Shaping a nanobody against a DUF2141 domain

The surface covered by this nanobody consists mostly of loops, with exposed aromatic and aliphatic side chains set among charged ones. It belongs to a DUF2141 domain-containing protein from Sphingomonadaceae. All structures here are computed, and whether a substitution strengthens, weakens or maintains binding is likewise decided by calculation rather than measurement.

Target sequence: MIPLALVAITALHAVPQRDLGKAEGACRPSETGPAFMVQVDGLKDRSGLLKLEVYPSTDADFLDDDTHLVEKGLVFRRVEVSPAMTGPVRICVRVPSPGRYAISLLHDRNGDHRFNISIDGIGFASNPKLGWSKPKASNSSAIATSGITPTVIVINYRHGLSMRPDRP

Starting nanobody, numbered sequentially along the chain: QVQLVESGGGLVQAGGSLRLSCAASGFKHGIIVMAWYRQAPGKEREWVAAIFFDGSDTKYADSVKGRFTISRDNAKNTVYLQMNSLKPEDTAVYYCYVFSLRDYWGQGTQVTVSA

The two are predicted to dock like this:
Amino acid sequence: MIPLALVAITALHAVPQRDLGKAEGACRPSETGPAFMVQVDGLKDRSGLLKLEVYPSTDADFLDDDTHLVEKGLVFRRVEVSPAMTGPVRICVRVPSPGRYAISLLHDRNGDHRFNISIDGIGFASNPKLGWSKPKASNSSAIATSGITPTVIVINYRHGLSMRPDRP
Amino acid sequence: QVQLVESGGGLVQAGGSLRLSCAASGFKHGIIVMAWYRQAPGKEREWVAAIFFDGSDTKYADSVKGRFTISRDNAKNTVYLQMNSLKPEDTAVYYCYVFSLRDYWGQGTQVTVSA
Repeated sequence: MIPLALVAITALHAVPQRDLGKAEGACRPSETGPAFMVQVDGLKDRSGLLKLEVYPSTDADFLDDDTHLVEKGLVFRRVEVSPAMTGPVRICVRVPSPGRYAISLLHDRNGDHRFNISIDGIGFASNPKLGWSKPKASNSSAIATSGITPTVIVINYRHGLSMRPDRP
Repeated sequence: QVQLVESGGGLVQAGGSLRLSCAASGFKHGIIVMAWYRQAPGKEREWVAAIFFDGSDTKYADSVKGRFTISRDNAKNTVYLQMNSLKPEDTAVYYCYVFSLRDYWGQGTQVTVSA
């Protein structure tokens, strides 16, 4: 049984592929850091899964394949949870040291573990305005202290020709 | 494995036309944007045109507006660049670009416009 709301309870037990960083990503009950406490704002609904991922804060590595990052010895963390049914939604993720990290958050509304622009949501640290290309790592990052660093990620969903929050 | 295969480049006289194609395959996630960039000798790569994944909107660099048209075939996951009224300054390697959470680049196709 997964004892904390910050620990993924999805089909982890059925997935044959290694989910790198997942078990090491989630904060512990008495976590002191370094970690991010991510408040998730702007959810369209509470369906499916939230997948938070932490990357090096460089354009070359941001949003790169997790297996590739791990093989290169680079930082990668993943926390995957179901959104809380009511109230605030927060995800706590551990990082290896204080410093700057790029952060992405996927709202996988149908649980298929893929991003589909027509149904899913996506957000990034520092809440960059999403355009027609991969956001820059520098605009998608937050700085972790030795403690627990709060940050807010607003999820964007498709609205006609753009990705933006459902509410301003 | 993601593959982007460009074609349609070549040598053409000023005022002529070319049509570039880029076939895209192997994506794990949905395509969000397809685009063309170009790089002239000694210059930085520059954006030329982009099209939203369902073909519903397009954007163009000012230097090509009215001369170039981007389009796509959703069934084939292929993006096209129709280049009309070509000028010597359009000479460059043209790169296909796909945004699908990550940036994907083709190997490029040469376009040369002679006076």

The binder's CDR1 lies along target residues R114 to I117, its CDR2 faces I117, W132, R158 and L161, and its CDR3 reaches W132 to K134, F115, L63 and D64. Every substitution is made in the binder, on the best design so far, called the current lead.

The first design carries F99W, and the computed result is much tighter binding than the start. In CDR3, F99 rests against target W132, S133 and K134. Tryptophan keeps these contacts and extends to P135, so its broader ring probably covers this loop more fully. The design becomes the current lead.

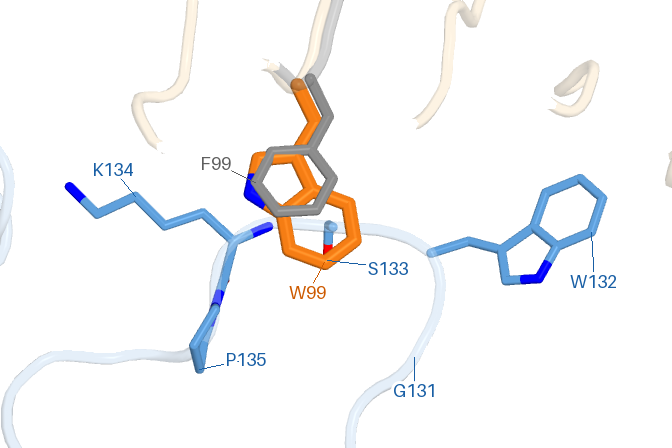
F99W beside target G131 to P135, with the old side chain gray, the new one orange and target residues blue. These views use one predicted model apiece and draw its polar contacts as dashes; the text counts only contacts that most of the models share.

The G30S/D57S variant is predicted to outperform the current lead. In CDR1, G30 makes a backbone-to-backbone hydrogen bond with target F115. Serine retains it, adds hydrogen bonding to the backbone of F115 and I117, and nestles against F115 to I117. In CDR2, S57 keeps the aspartate's contact with target L161 but leaves W132, while binder K28 trades a salt bridge with target D65 for packing on R114. Neither substitution can be credited alone, and both are carried forward.

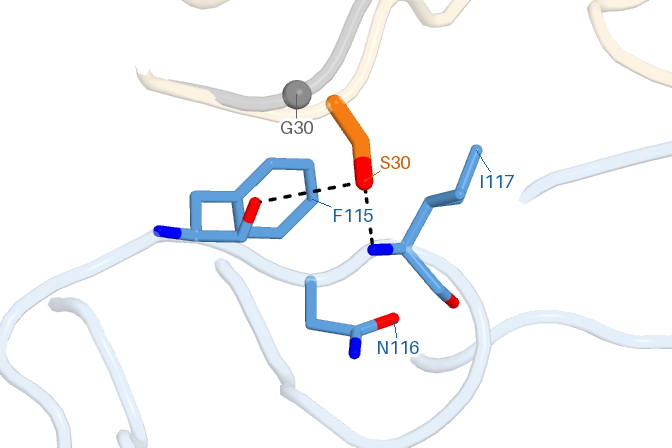
G30S with target F115, N116 and I117.

D103E is likely neutral for binding. Both acids lie against target K134 from CDR3, and the extra methylene finds no new partner. The lead keeps D103.

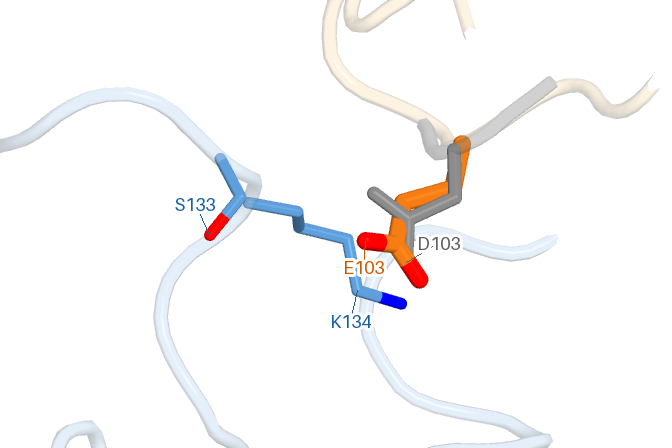
D103E with target S133 and K134.

For S57N, the predicted verdict is no real change. Asparagine adds target W132 to the serine's contact with L161, and binder D103 gains a salt bridge with target K134. These additions bring no evident benefit, and S57 stays.

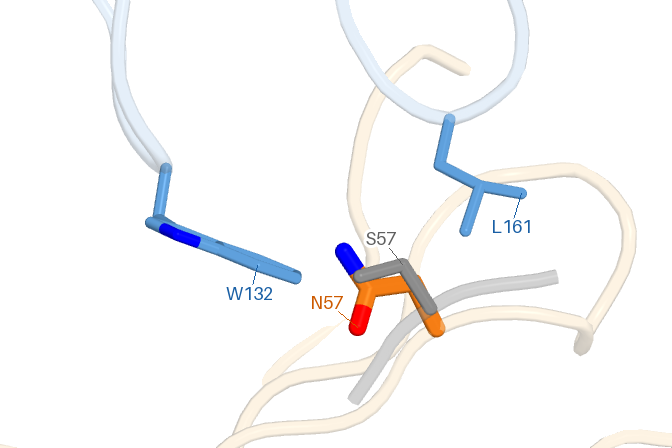
S57N with target W132 and L161.

According to the model, Y97S probably lowers affinity. Y97, in CDR3, lies on target S133 and hydrogen-bonds to the backbone of K134. Serine makes no lasting contact, apparently being too short, and binder W99 also loses target P135. The tyrosine, which may help position that tryptophan, is retained.

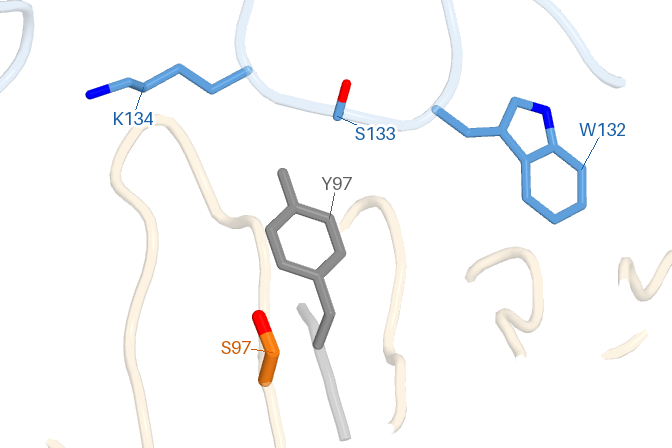
Y97S with target W132, S133 and K134.

Calculation gives S30K weaker binding than the current lead. Lysine preserves the backbone-to-backbone bond with target F115 and still touches N116, but it gives up the serine's other hydrogen bonds and its packing on F115 and I117. The comparison does not establish that these losses cause the decline. S30 remains.

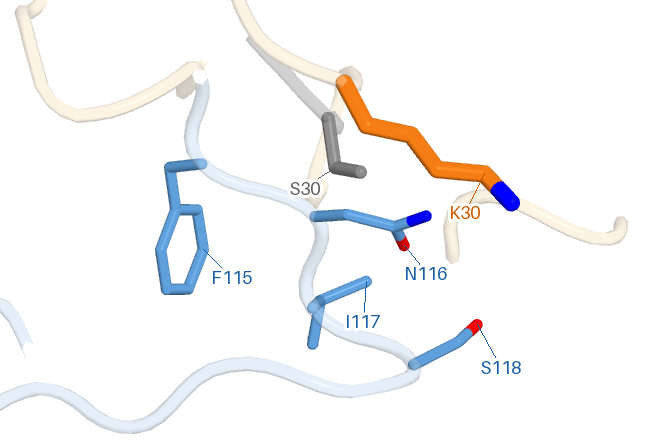
S30K with target F115 to S118.

The S57F variant is expected to perform worse than the current lead. Like serine, phenylalanine contacts only target L161, and binder W99 loses its hold on target P135. The bulky ring may be awkward to accommodate here, though the local contacts do not show why. The lead is unchanged.

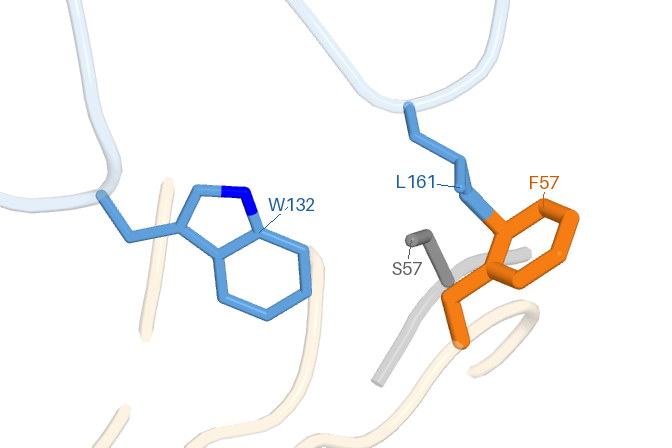
S57F with target W132 and L161.

F52L is likely detrimental to binding. In CDR2, F52 spans target I117, W132, L161 and S162, whereas leucine reaches only W132 and L161. The salt bridge from binder D54 to target R158 and the contact of binder S57 with L161 also disappear, although binder D103 gains a salt bridge with target K134. This hydrophobic patch seems to need the breadth of a ring, and F52 is kept.

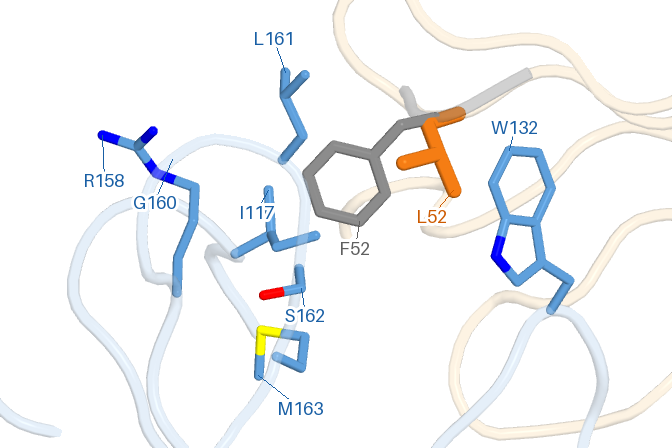
F52L among target I117, W132, R158, L161 and S162.

With K28T, the computed verdict is neutral. K28, in CDR1, leans on target R114 and forms a backbone hydrogen bond with it, while threonine only grazes that residue. Binder D103 again pairs with target K134. Either the lysine contributes little or its loss is offset, and it stays in the lead.

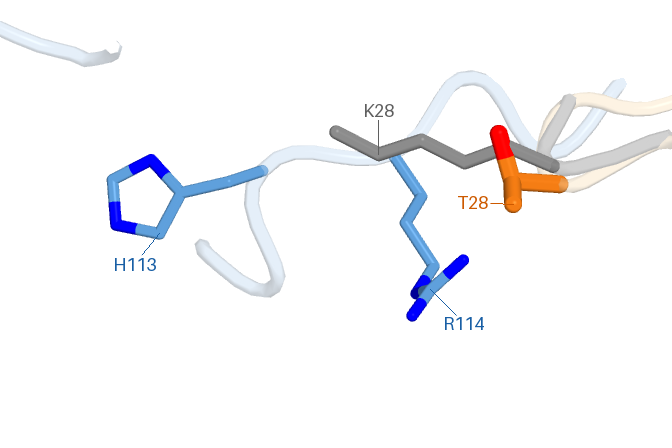
K28T with target H113 and R114.

The model indicates that S30A/I51G probably lowers affinity sharply. Alanine loses the serine's hydrogen bonds and scarcely meets target F115, and binder H29 loses both its packing on target R114 and its bond to the F115 backbone. Binder K28 shifts from R114 to D65, and binder F52 and D54 pick up target R158 and S118, respectively. Position 51 hardly touches target W132 with either residue, but glycine could loosen the strand supporting CDR2. The two effects cannot be separated, and neither substitution is kept.

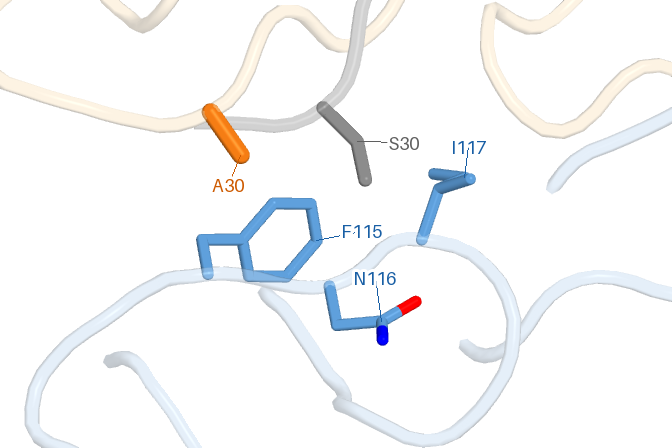
S30A with target F115, N116 and I117.

For R102N, the calculation yields tighter binding. R102, in CDR3, lies against target L63 and D64 and forms a salt bridge with D64. Asparagine gives up D64, stays on L63, and hydrogen-bonds to the L63 backbone and to target K134. A short amide linking two target loops appears to suit this site better than a flexible, charged side chain. This design becomes the current lead.

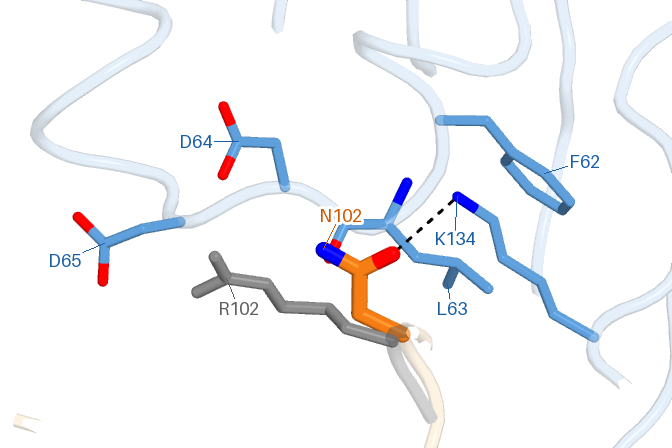
R102N with target F62 to D65 and K134.

The S30T variant is predicted to perform on par with the current lead. Threonine also has a hydroxyl and preserves the hydrogen bonds to the backbone of target F115 and I117, although its packing narrows to I117. It looks like a workable alternative, but the lead keeps serine.

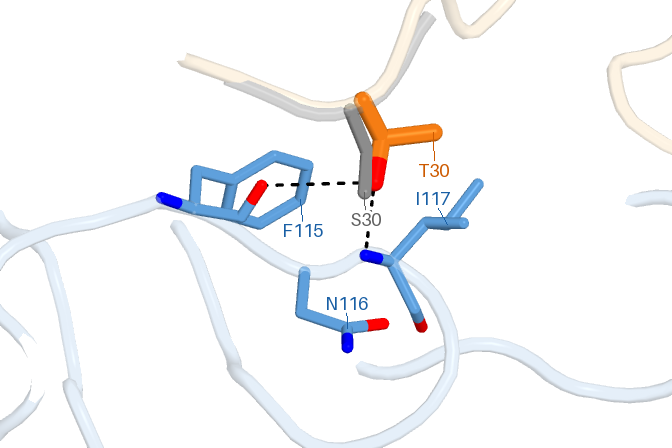
S30T with target F115, N116 and I117.

S30R/T58R is likely neutral for binding. Arginine at position 30 retains only the backbone-to-backbone bond with target F115 and contact with N116. In CDR2, T58 merely brushes target W132, and R58 has no steady partner. Binder K28 gains a salt bridge with target D65 while losing its packing on R114 and a bond to the H113 backbone. R30 makes the same contacts as K30 did, yet this design holds level, so the missing hydrogen bonds do not by themselves explain the lysine result. Compensation by R58 is possible but untested, and the pair is not adopted.

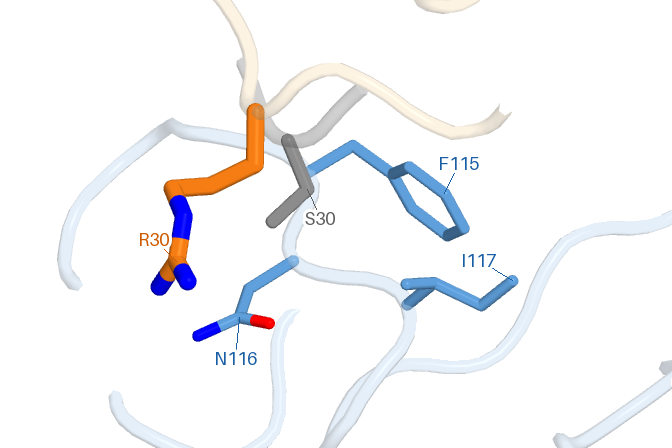
S30R with target F115, N116 and I117.

The predicted verdict on K59P is little or no change. Lysine and proline both pack against target W132 from CDR2, which suggests that nonpolar contact matters more here than charge. K59 is retained.

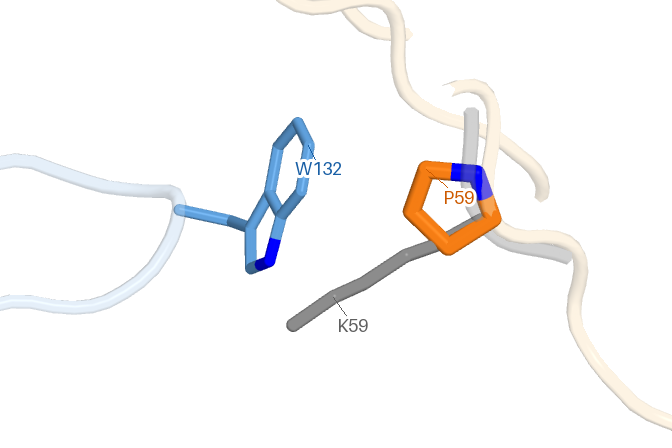
K59P with target W132.

In the model, H29F probably reduces affinity. Both rings lie against target R114 and F115 from CDR1, but phenylalanine lacks the histidine's hydrogen bond to the F115 backbone. Binder K28 also loses its bond to target H113 and its packing on R114, and binder S30 no longer packs on F115. The polar ring may help seat the whole loop, and H29 stays.

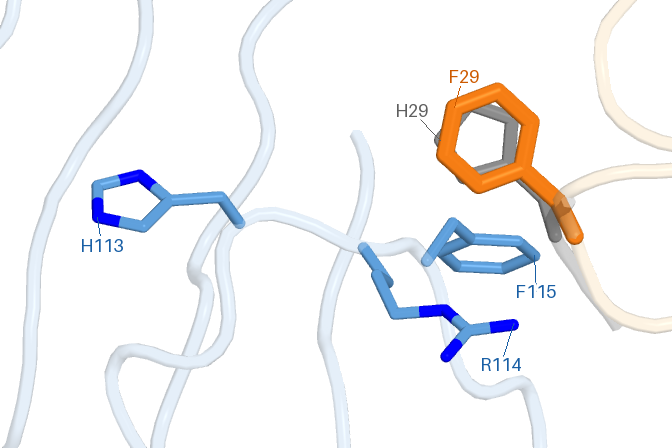
H29F with target H113, R114 and F115.

Computed binding for V33F is far weaker. Valine and phenylalanine both contact target W132 from CDR1, but the same K28 and S30 contacts are lost as with H29F. The larger side chain probably crowds W132 and shifts the binder. The lead keeps V33.

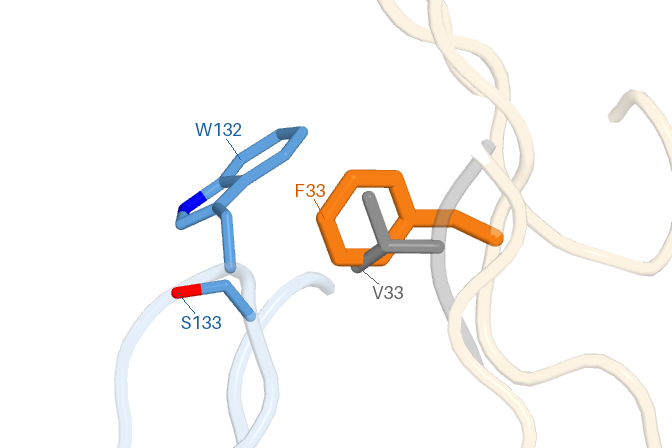
V33F with target W132 and S133.

The H29W/W99N variant is predicted to perform far worse than the current lead. It replaces the histidine on target R114 and F115 with a larger ring and removes the tryptophan covering target W132 to P135. The model cannot place this binder reliably, so no new contacts can be described and neither substitution can be singled out. The pair is discarded.

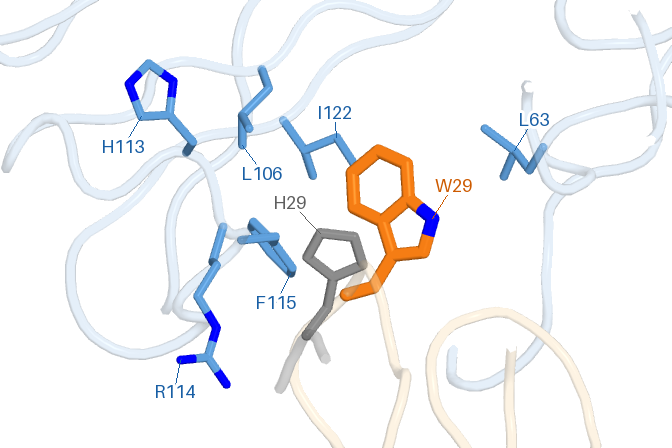
H29W with target H113, R114, F115 and nearby L63.

The best design overall carries G30S/D57S/F99W/R102N. It is predicted to bind far better than the start, and its interface is modelled with confidence.

Final sequence: QVQLVESGGGLVQAGGSLRLSCAASGFKHSIIVMAWYRQAPGKEREWVAAIFFDGSSTKYADSVKGRFTISRDNAKNTVYLQMNSLKPEDTAVYYCYVWSLNDYWGQGTQVTVSA

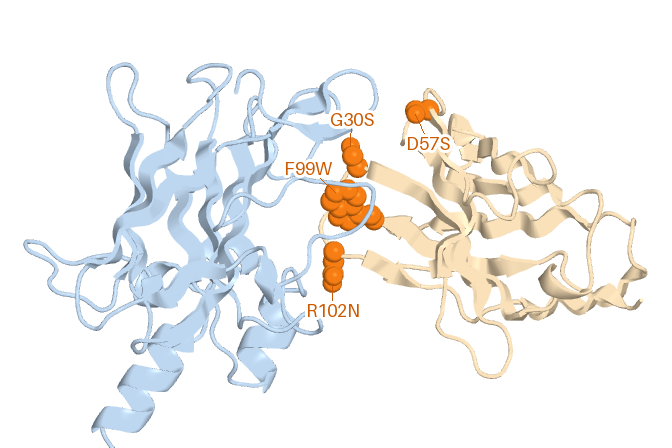
The final complex, with the target pale blue, the binder pale orange and side chains that differ from the start as orange spheres.

Against this target, the predictions favor broad aromatic side chains on the W132 loop and the adjoining hydrophobic patch. Binder W99 covers target W132 to P135, Y97 adds packing and a bond to the K134 backbone, and F52 spans I117, W132 and L161. Binder position 33, also against W132, is better served by compact valine than by phenylalanine.

The predictions also favor polar groups that meet the target's exposed backbone: histidine at binder position 29 against F115, serine or threonine at 30 against F115 and I117, and asparagine at 102 between L63 and K134. Serine or asparagine suits position 57, and positions 28, 59 and 103 tolerate the alternatives tried. The changes they argue against are shrinking the rings at 52, 97 or 99, putting phenylalanine at 29, 33 or 57, placing lysine at 30, and combining S30A with I51G or H29W with W99N.